The target was a bacterial thiamin biosynthesis sulfur carrier protein: MNITVNGEAKSIATMNVHDFLHSIDIDPRRVAVELNMDILPKAEYQATVLKDGDALEIVHFVGGG

The starting design was an 81-residue minibinder: QPINPESLILQDAILVPLSDGRAILVIKFWDEERGQYVFNIFLRYLEGGRLVYDPIAIFRDKELAEKFLRKKMEEDAKRVQ

Computed backbone of the complex, before any changes:
């Protein structure tokens, strides 16, 4: 399937948001995710299966660390 | 029964739309080294057809982060006038 991640096209196998983040070495605890312009709560990452044409925005924590 | 009726930051991240198509994104992050939360606040807008998340404030106190957020929402409401 084809999705957009931070404005860039990616071709992926069927997977949920949690597994996708891990596939690109992103710690889900250190980001916020928007799926199709809406915040996706971390509790929903495993239950949310990505679909063709989905748009993800991954926002990393800044500072304070 | 309301637990915190004045609280706007109720989950690990919230997106607060503004009247001009921009939005405020608040991310609540757990800082394990200090044993406390950190609240990152971003201004979200489109630039060149892409979403931009511009960091505008960081707080380690939820009440201060909520006060800042409420002030931004009030400023937005006044700007529409």
């Amino acid at each position: 399937m084809n999705i957009t991640v931070n404005g860039e096209a990616k071709s992926i196998a069927t997977m949920n948001v949690h597994d996708f983040l891990h596939s690109i070495d992103i710690d889900p605890r250190r980001v916020a995710v928007e799926l199709n312009m809406d915040i996706l709560p971390k509790a929903e990452y495993q239950a949310t299966v990505l679909k063709d044409g989905d748009a993800l925005e991954i926002v990393h924590f800044v500072g304070g660390g | 029964q309301p637990i915190n009726p004045e609280s706007l930051i109720l989950q690990d991240a919230i997106l607060v739309p503004l009247s001009d198509g921009r939005a405020i994104l608040v991310i609540k992050f757990w800082d394990e080294e200090r044993g406390q939360y950190v609240f990152n606040i971003f201004l979200r807008y489109l630039e060149g057809g892409r979403l931009v998340y511009d960091p505008i404030a960081i707080f380690r106190d939820k009440e201060l982060a909520e006060k800042f957020l409420r002030k931004k929402m009030e400023e937005d409401a006044k700007r529409v006038q």

The site centred on the target's strand residues Ala32, Glu34, Glu57 and Val59, bordered by Arg29, Arg30, Met37, Ile39, Lys42 and a tail carrying Phe61 and Val62. The binder's strands covered the nonpolar part with residues including Leu25, Ile27 and Phe42, while its Arg44 and Tyr53 made polar contacts with target Glu34. All structures and binding effects described here were computed, and would need confirming by experiment.

Trial 1 put glycine in place of Asp31 and phenylalanine in place of Val38. On the binder's second and third strands, Asp31 had grazed target Gly64 and Val38 had rested against target Phe61. Predicted binding was much stronger. Neither new residue made much contact, but binder Ile3 now met target Phe61, and the backbones of binder Glu6 and Leu8 hydrogen-bonded to target Arg30. The pair may have helped the binder's N-terminal segment settle onto the target. This variant became the parent sequence, the basis for further mutations.

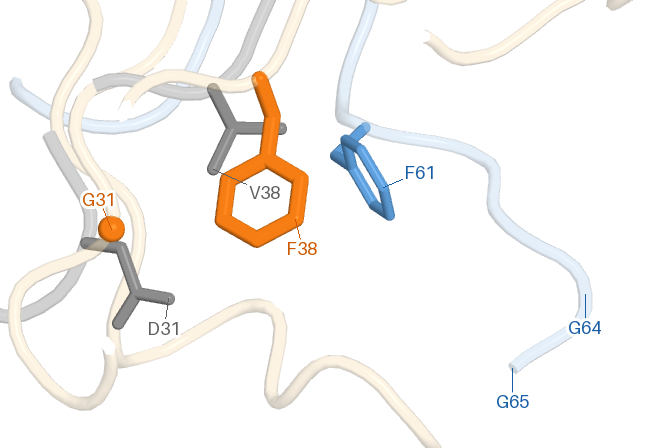
Phenylalanine in place of Val38 and glycine in place of Asp31 near target Phe61 and Gly64, with old side chains gray, new ones orange and target residues blue. These views use one predicted model apiece and draw its polar contacts as dashes; a bond that most other predictions lack is treated as absent in the text.

Trial 2 placed glutamate at Pro5 and isoleucine at Leu8. The loop proline had brushed target Arg30, while Leu8, on the first strand, had bonded to Arg30 and touched target Phe61. The result was much weaker predicted binding, with no reliable placement of the binder. Losing proline's rigidity or adding a branch near the backbone may have unsettled this segment.

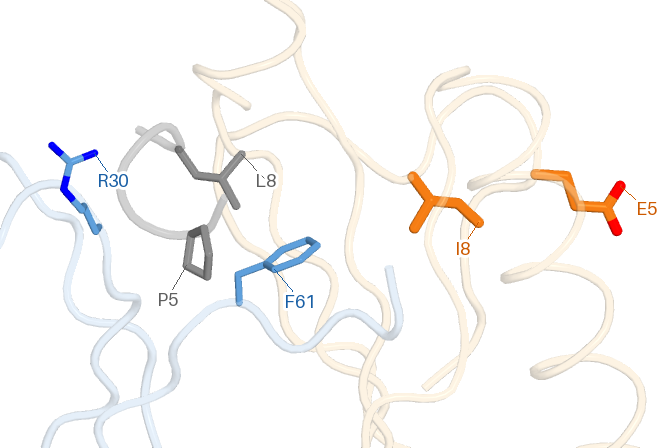
Isoleucine in place of Leu8 and glutamate in place of Pro5, overlaid on the parent pose near target Arg30 and Phe61.

In trial 3, isoleucine in place of Leu8 came with tyrosine in place of Leu10. Leu10 had made backbone hydrogen bonds with target Arg29 and Lys42 and nestled against Val31, Ala32 and Lys42. Predicted binding was far weaker, and no dependable complex emerged. Tyrosine may have been too large, although the isoleucine remained a suspect.

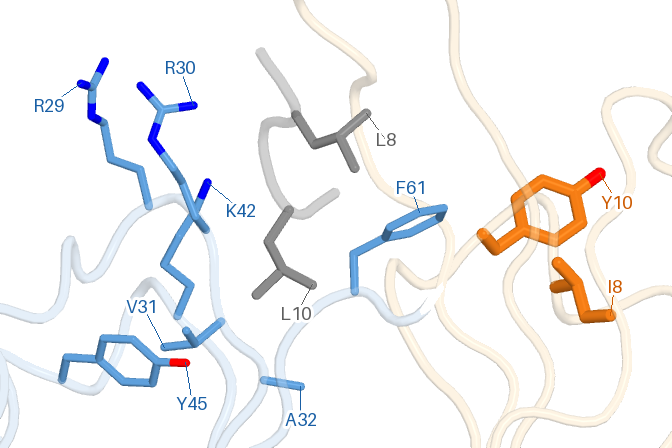
Tyrosine in place of Leu10 and isoleucine in place of Leu8, overlaid on the parent pose near target Arg29, Ala32, Lys42 and Phe61.

Trial 4 introduced threonine in place of Gln1 and aspartate in place of Pro5, loop residues that had skimmed target Gly65 and Arg30, respectively. Binding was predicted to be much weaker. Despite some new contacts elsewhere, binder Ile3, Ile27 and Phe42 lost their respective holds on target Phe61, Val59 and Val62. Both proline replacements had now fared badly, suggesting a role in shaping the loop.

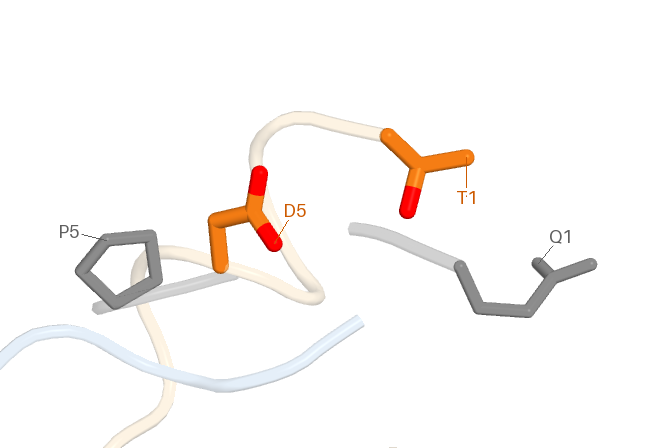
Aspartate in place of Pro5 and threonine in place of Gln1, with the old binder overlaid on the new pose.

Trial 5 altered the third strand, with tryptophan in place of Phe38 and serine in place of Phe42. Phe38 had grazed target Phe61, whereas Phe42 had covered target Val59 and Val62. Predicted binding weakened sharply. Neither replacement held a steady contact, and binder Ile27 left target Ala32 and Val59. Small, polar serine probably left the hydrophobic patch poorly covered.

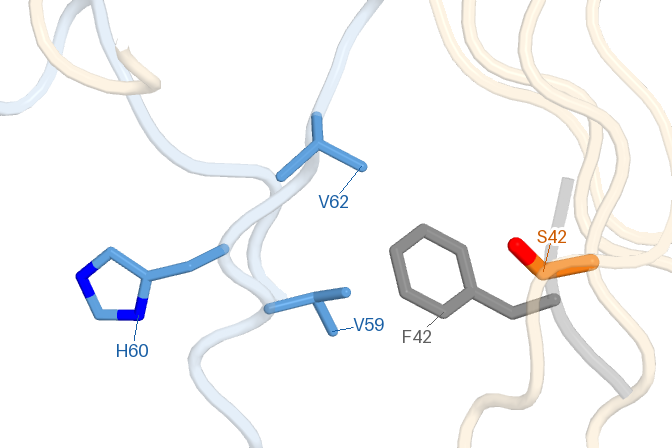
Serine in place of Phe42, beside target Val59 and Val62.

Trial 6 tested methionine in place of Ile9, which had leaned on target Arg29, and isoleucine in place of Phe42, the cover for the two valines. This pair gave much weaker predicted binding. Methionine kept the Arg29 contact, but isoleucine scarcely reached target Val59. Position 42 therefore seemed to need size as well as hydrophobicity.

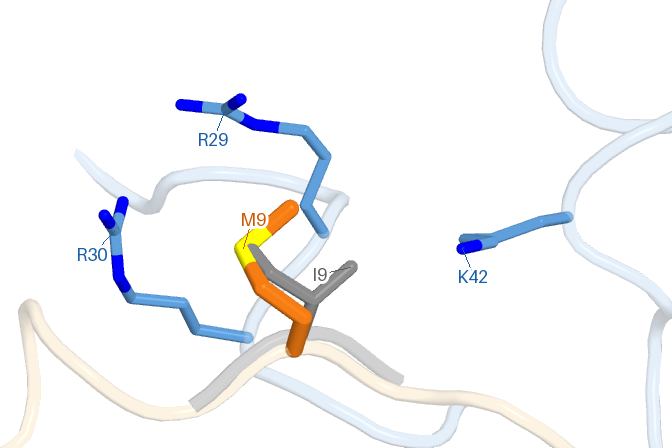
Methionine in place of Ile9, near target Arg29, Arg30 and Lys42.

Trial 7 combined leucine in place of Phe42 with serine in place of Arg44, its strand neighbour, which had formed a salt bridge with target Glu34. Predicted binding was far weaker, and the binder's position became uncertain. Reduced nonpolar coverage and the missing charge pair could both have contributed.

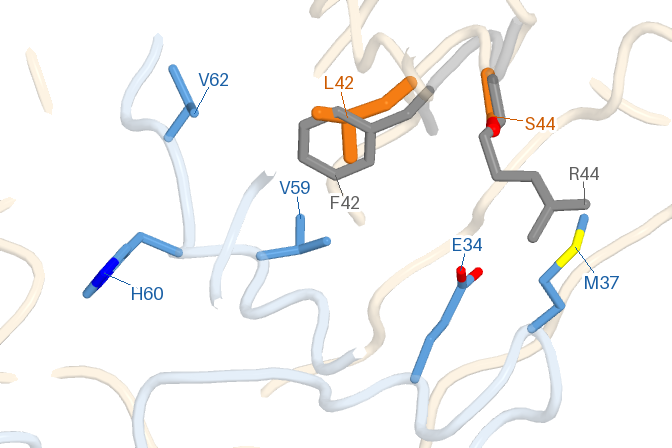
Leucine in place of Phe42 and serine in place of Arg44, near target Glu34, Val59 and Val62.

Trial 8 put isoleucine in place of Leu15 and methionine in place of Glu32. Leu15 had lain against target Glu34 and Ile39, and the loop residue Glu32 had brushed target Arg30. Predicted binding was weaker. Isoleucine retained only Ile39, methionine found no steady partner, and binder Leu8 lost its bond to Arg30. Leucine's shape may have fitted better than its isomer's.

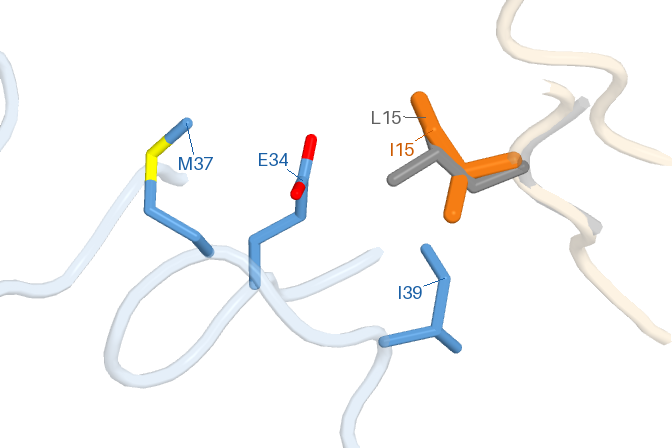
Isoleucine in place of Leu15, beside target Glu34 and Ile39.

Trial 9 used valine in place of Ile9 and alanine in place of Arg44, shortening the partners of target Arg29 and Glu34. Much weaker binding was predicted, without a trustworthy pose. Alanine cannot form a salt bridge, which seemed a likelier cause than the modest trimming at position 9.

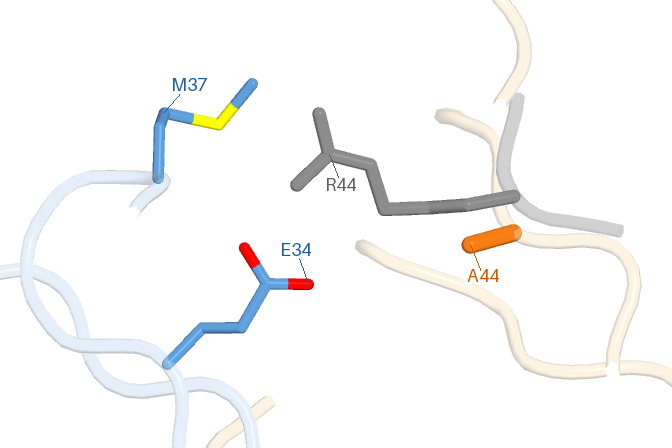
Alanine in place of Arg44, overlaid on the parent pose near target Glu34 and Met37.

In trial 10, alanine stood in place of Pro2 and glycine in place of Leu25. Pro2 had just reached target Gly65, while Leu25 had pressed on target Val59. Predicted binding became far weaker, and no convincing arrangement was found. Glycine removes the side chain and loosens the backbone, so both packing and the second strand may have suffered.

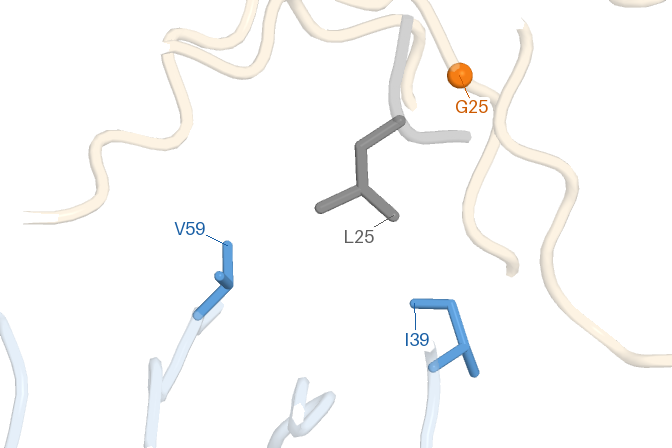
Glycine in place of Leu25, overlaid on the parent pose near target Ile39 and Val59.

Trial 11 brought methionine in place of Asn40 and isoleucine in place of Arg44, the partner of target Glu34. Asn40 had touched target Phe61 and hydrogen-bonded to the backbone of Val62. The variant had much weaker predicted binding and could not be placed reliably. These nonpolar side chains presumably could not replace either polar link.

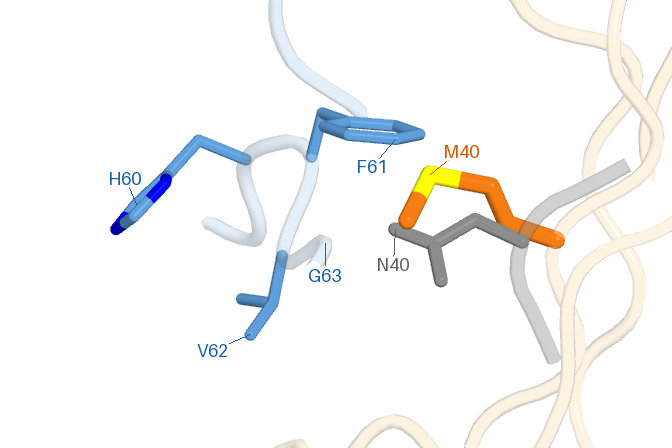
Methionine in place of Asn40, overlaid on the parent pose near target Phe61 and Val62.

Trial 12 paired aspartate in place of Arg44 with threonine in place of Ile58, a fourth-strand residue lying against target Phe61 and Gly63. Predicted binding was again far weaker, leaving the pose unresolved. Aspartate may have repelled target Glu34, though simply losing the salt bridge would fit all the Arg44 replacements.

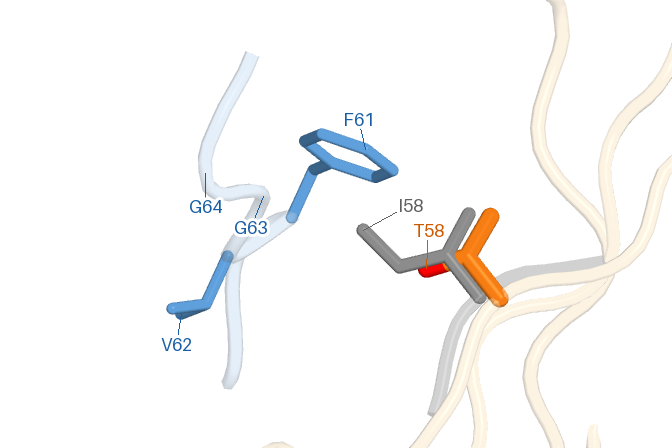
Threonine in place of Ile58, overlaid on the parent pose near target Phe61 and Gly63.

Trial 13 put alanine in place of Ser7 and the original valine in place of Phe38. The old residues had lightly touched target Arg30 and Phe61, respectively. Predicted binding weakened greatly. Valine sat against Phe61, but the N-terminal contacts gained in trial 1 disappeared. Either mutation could have displaced that segment.

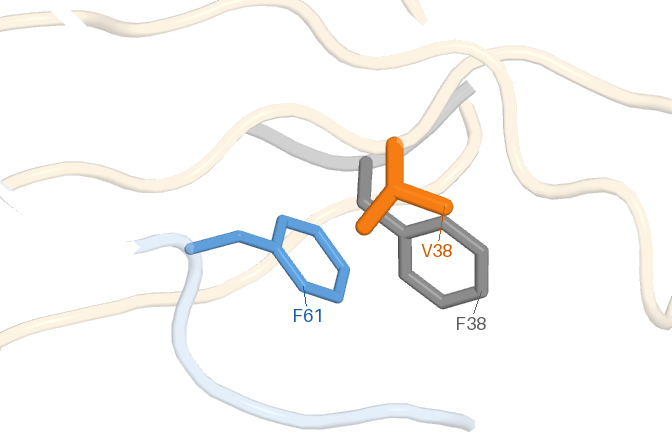
Valine in place of Phe38, beside target Phe61.

Trial 14 tested aspartate in place of Glu6, whose backbone had bonded to target Arg30, with threonine in place of Ile58, which had met the target's tail. Binding was predicted to be far weaker. The binder shifted, aspartate made no steady contact, threonine only grazed target Val62, and binder Ile3 and Leu8 left target Phe61. As in trial 12, threonine may have been too small and polar for the tail.

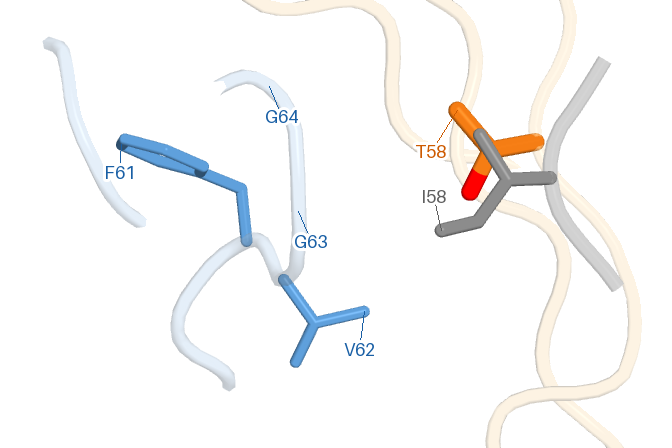
Threonine in place of Ile58, near target Phe61, Val62 and Gly63.

Trial 15 introduced glutamate in place of Ile9 and histidine in place of Leu15, first-strand residues that between them had touched target Arg29, Glu34 and Ile39. Predicted binding came out much weaker. Histidine kept Ile39 and hydrogen-bonded to Glu34, but glutamate did not engage Arg29, and the backbone bonds from binder Glu6 and Leu8 to target Arg30 vanished. The new bond apparently could not offset a loosened N-terminal segment.

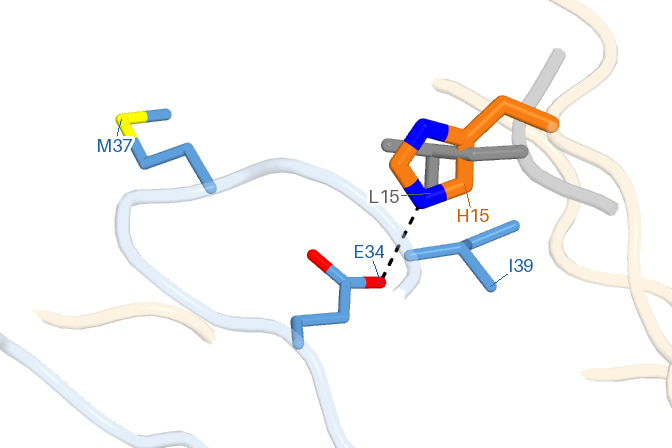
Histidine in place of Leu15, beside target Glu34 and Ile39.

Trial 16 had glycine in place of Leu8 and phenylalanine in place of Ile27. Leu8 had engaged target Arg30 and Phe61, and Ile27 had fitted against target Ala32 and Val59. The mutations made predicted binding far weaker, with no credible pose. Glycine may have slackened the first strand, or the ring may have crowded the centre of the site.

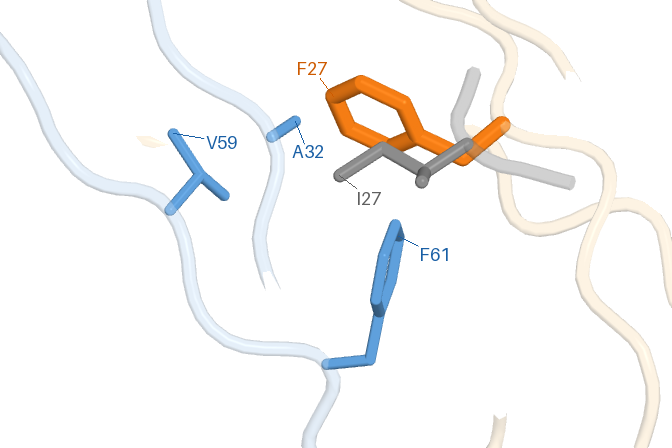
Phenylalanine in place of Ile27, overlaid on the parent pose near target Ala32, Val59 and Phe61.

Trial 17 put glutamate in place of Gln11, which had no steady target contact, and valine in place of Phe38, which had grazed target Phe61. Predicted binding was stronger, and both mutations entered the parent sequence. Glutamate had no steady partner and valine only brushed Phe61, although binder Pro5 now lay against that ring. These contacts did not fully explain the gain. Valine's success here suggested that losing Ser7 had hurt trial 13, unless Glu11 was compensating.

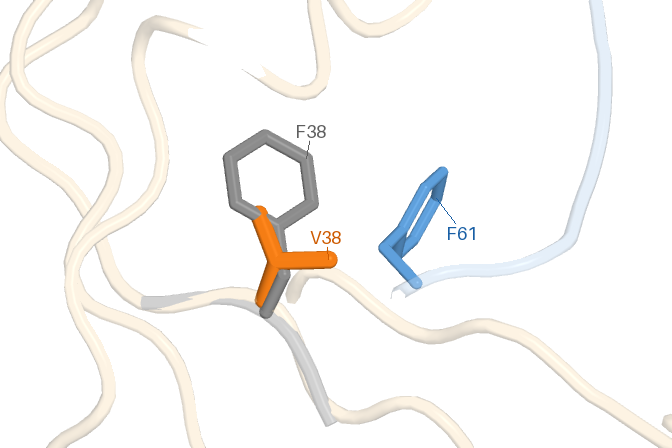
Valine in place of Phe38, next to target Phe61.

The best design overall came from trial 17: QPINPESLILEDAILVPLSDGRAILVIKFWGEERGQYVFNIFLRYLEGGRLVYDPIAIFRDKELAEKFLRKKMEEDAKRVQ

It differed from the start only by glutamate in place of Gln11 and glycine in place of Asp31, yet its predicted binding was much stronger, and its interface was modelled with confidence.

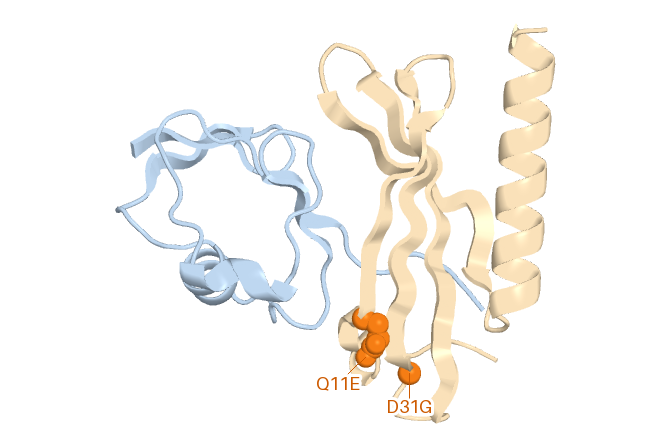
The whole final complex, with the target pale blue, the binder pale orange and side chains that differ from the start as orange spheres.

The predictions favored a closely fitted hydrophobic centre, with binder Leu10, Leu25, Ile27 and an aromatic Phe42 covering target Ala32, Val59 and Val62, and Leu15 on target Ile39. Beside it, they favored polar anchors: a positive Arg44 and a hydrogen-bonding Tyr53 for target Glu34, and Asn40 for the backbone of target Val62. The best model also surrounded target Phe61 with nonpolar Ile3, Pro5, Leu8, Phe29 and Ile58, and offered the backbones of Glu6 and Leu10 to target Arg30 and Arg29.

Because mutations came in pairs, individual roles remained inferences. Within that limit, the predictions argued for keeping Glu11 and Gly31 together, and against replacing Arg44, shrinking Leu25, Phe42 or Ile58, enlarging Leu10 or Ile27, or disturbing the binder's stretch from Pro5 to Ile9.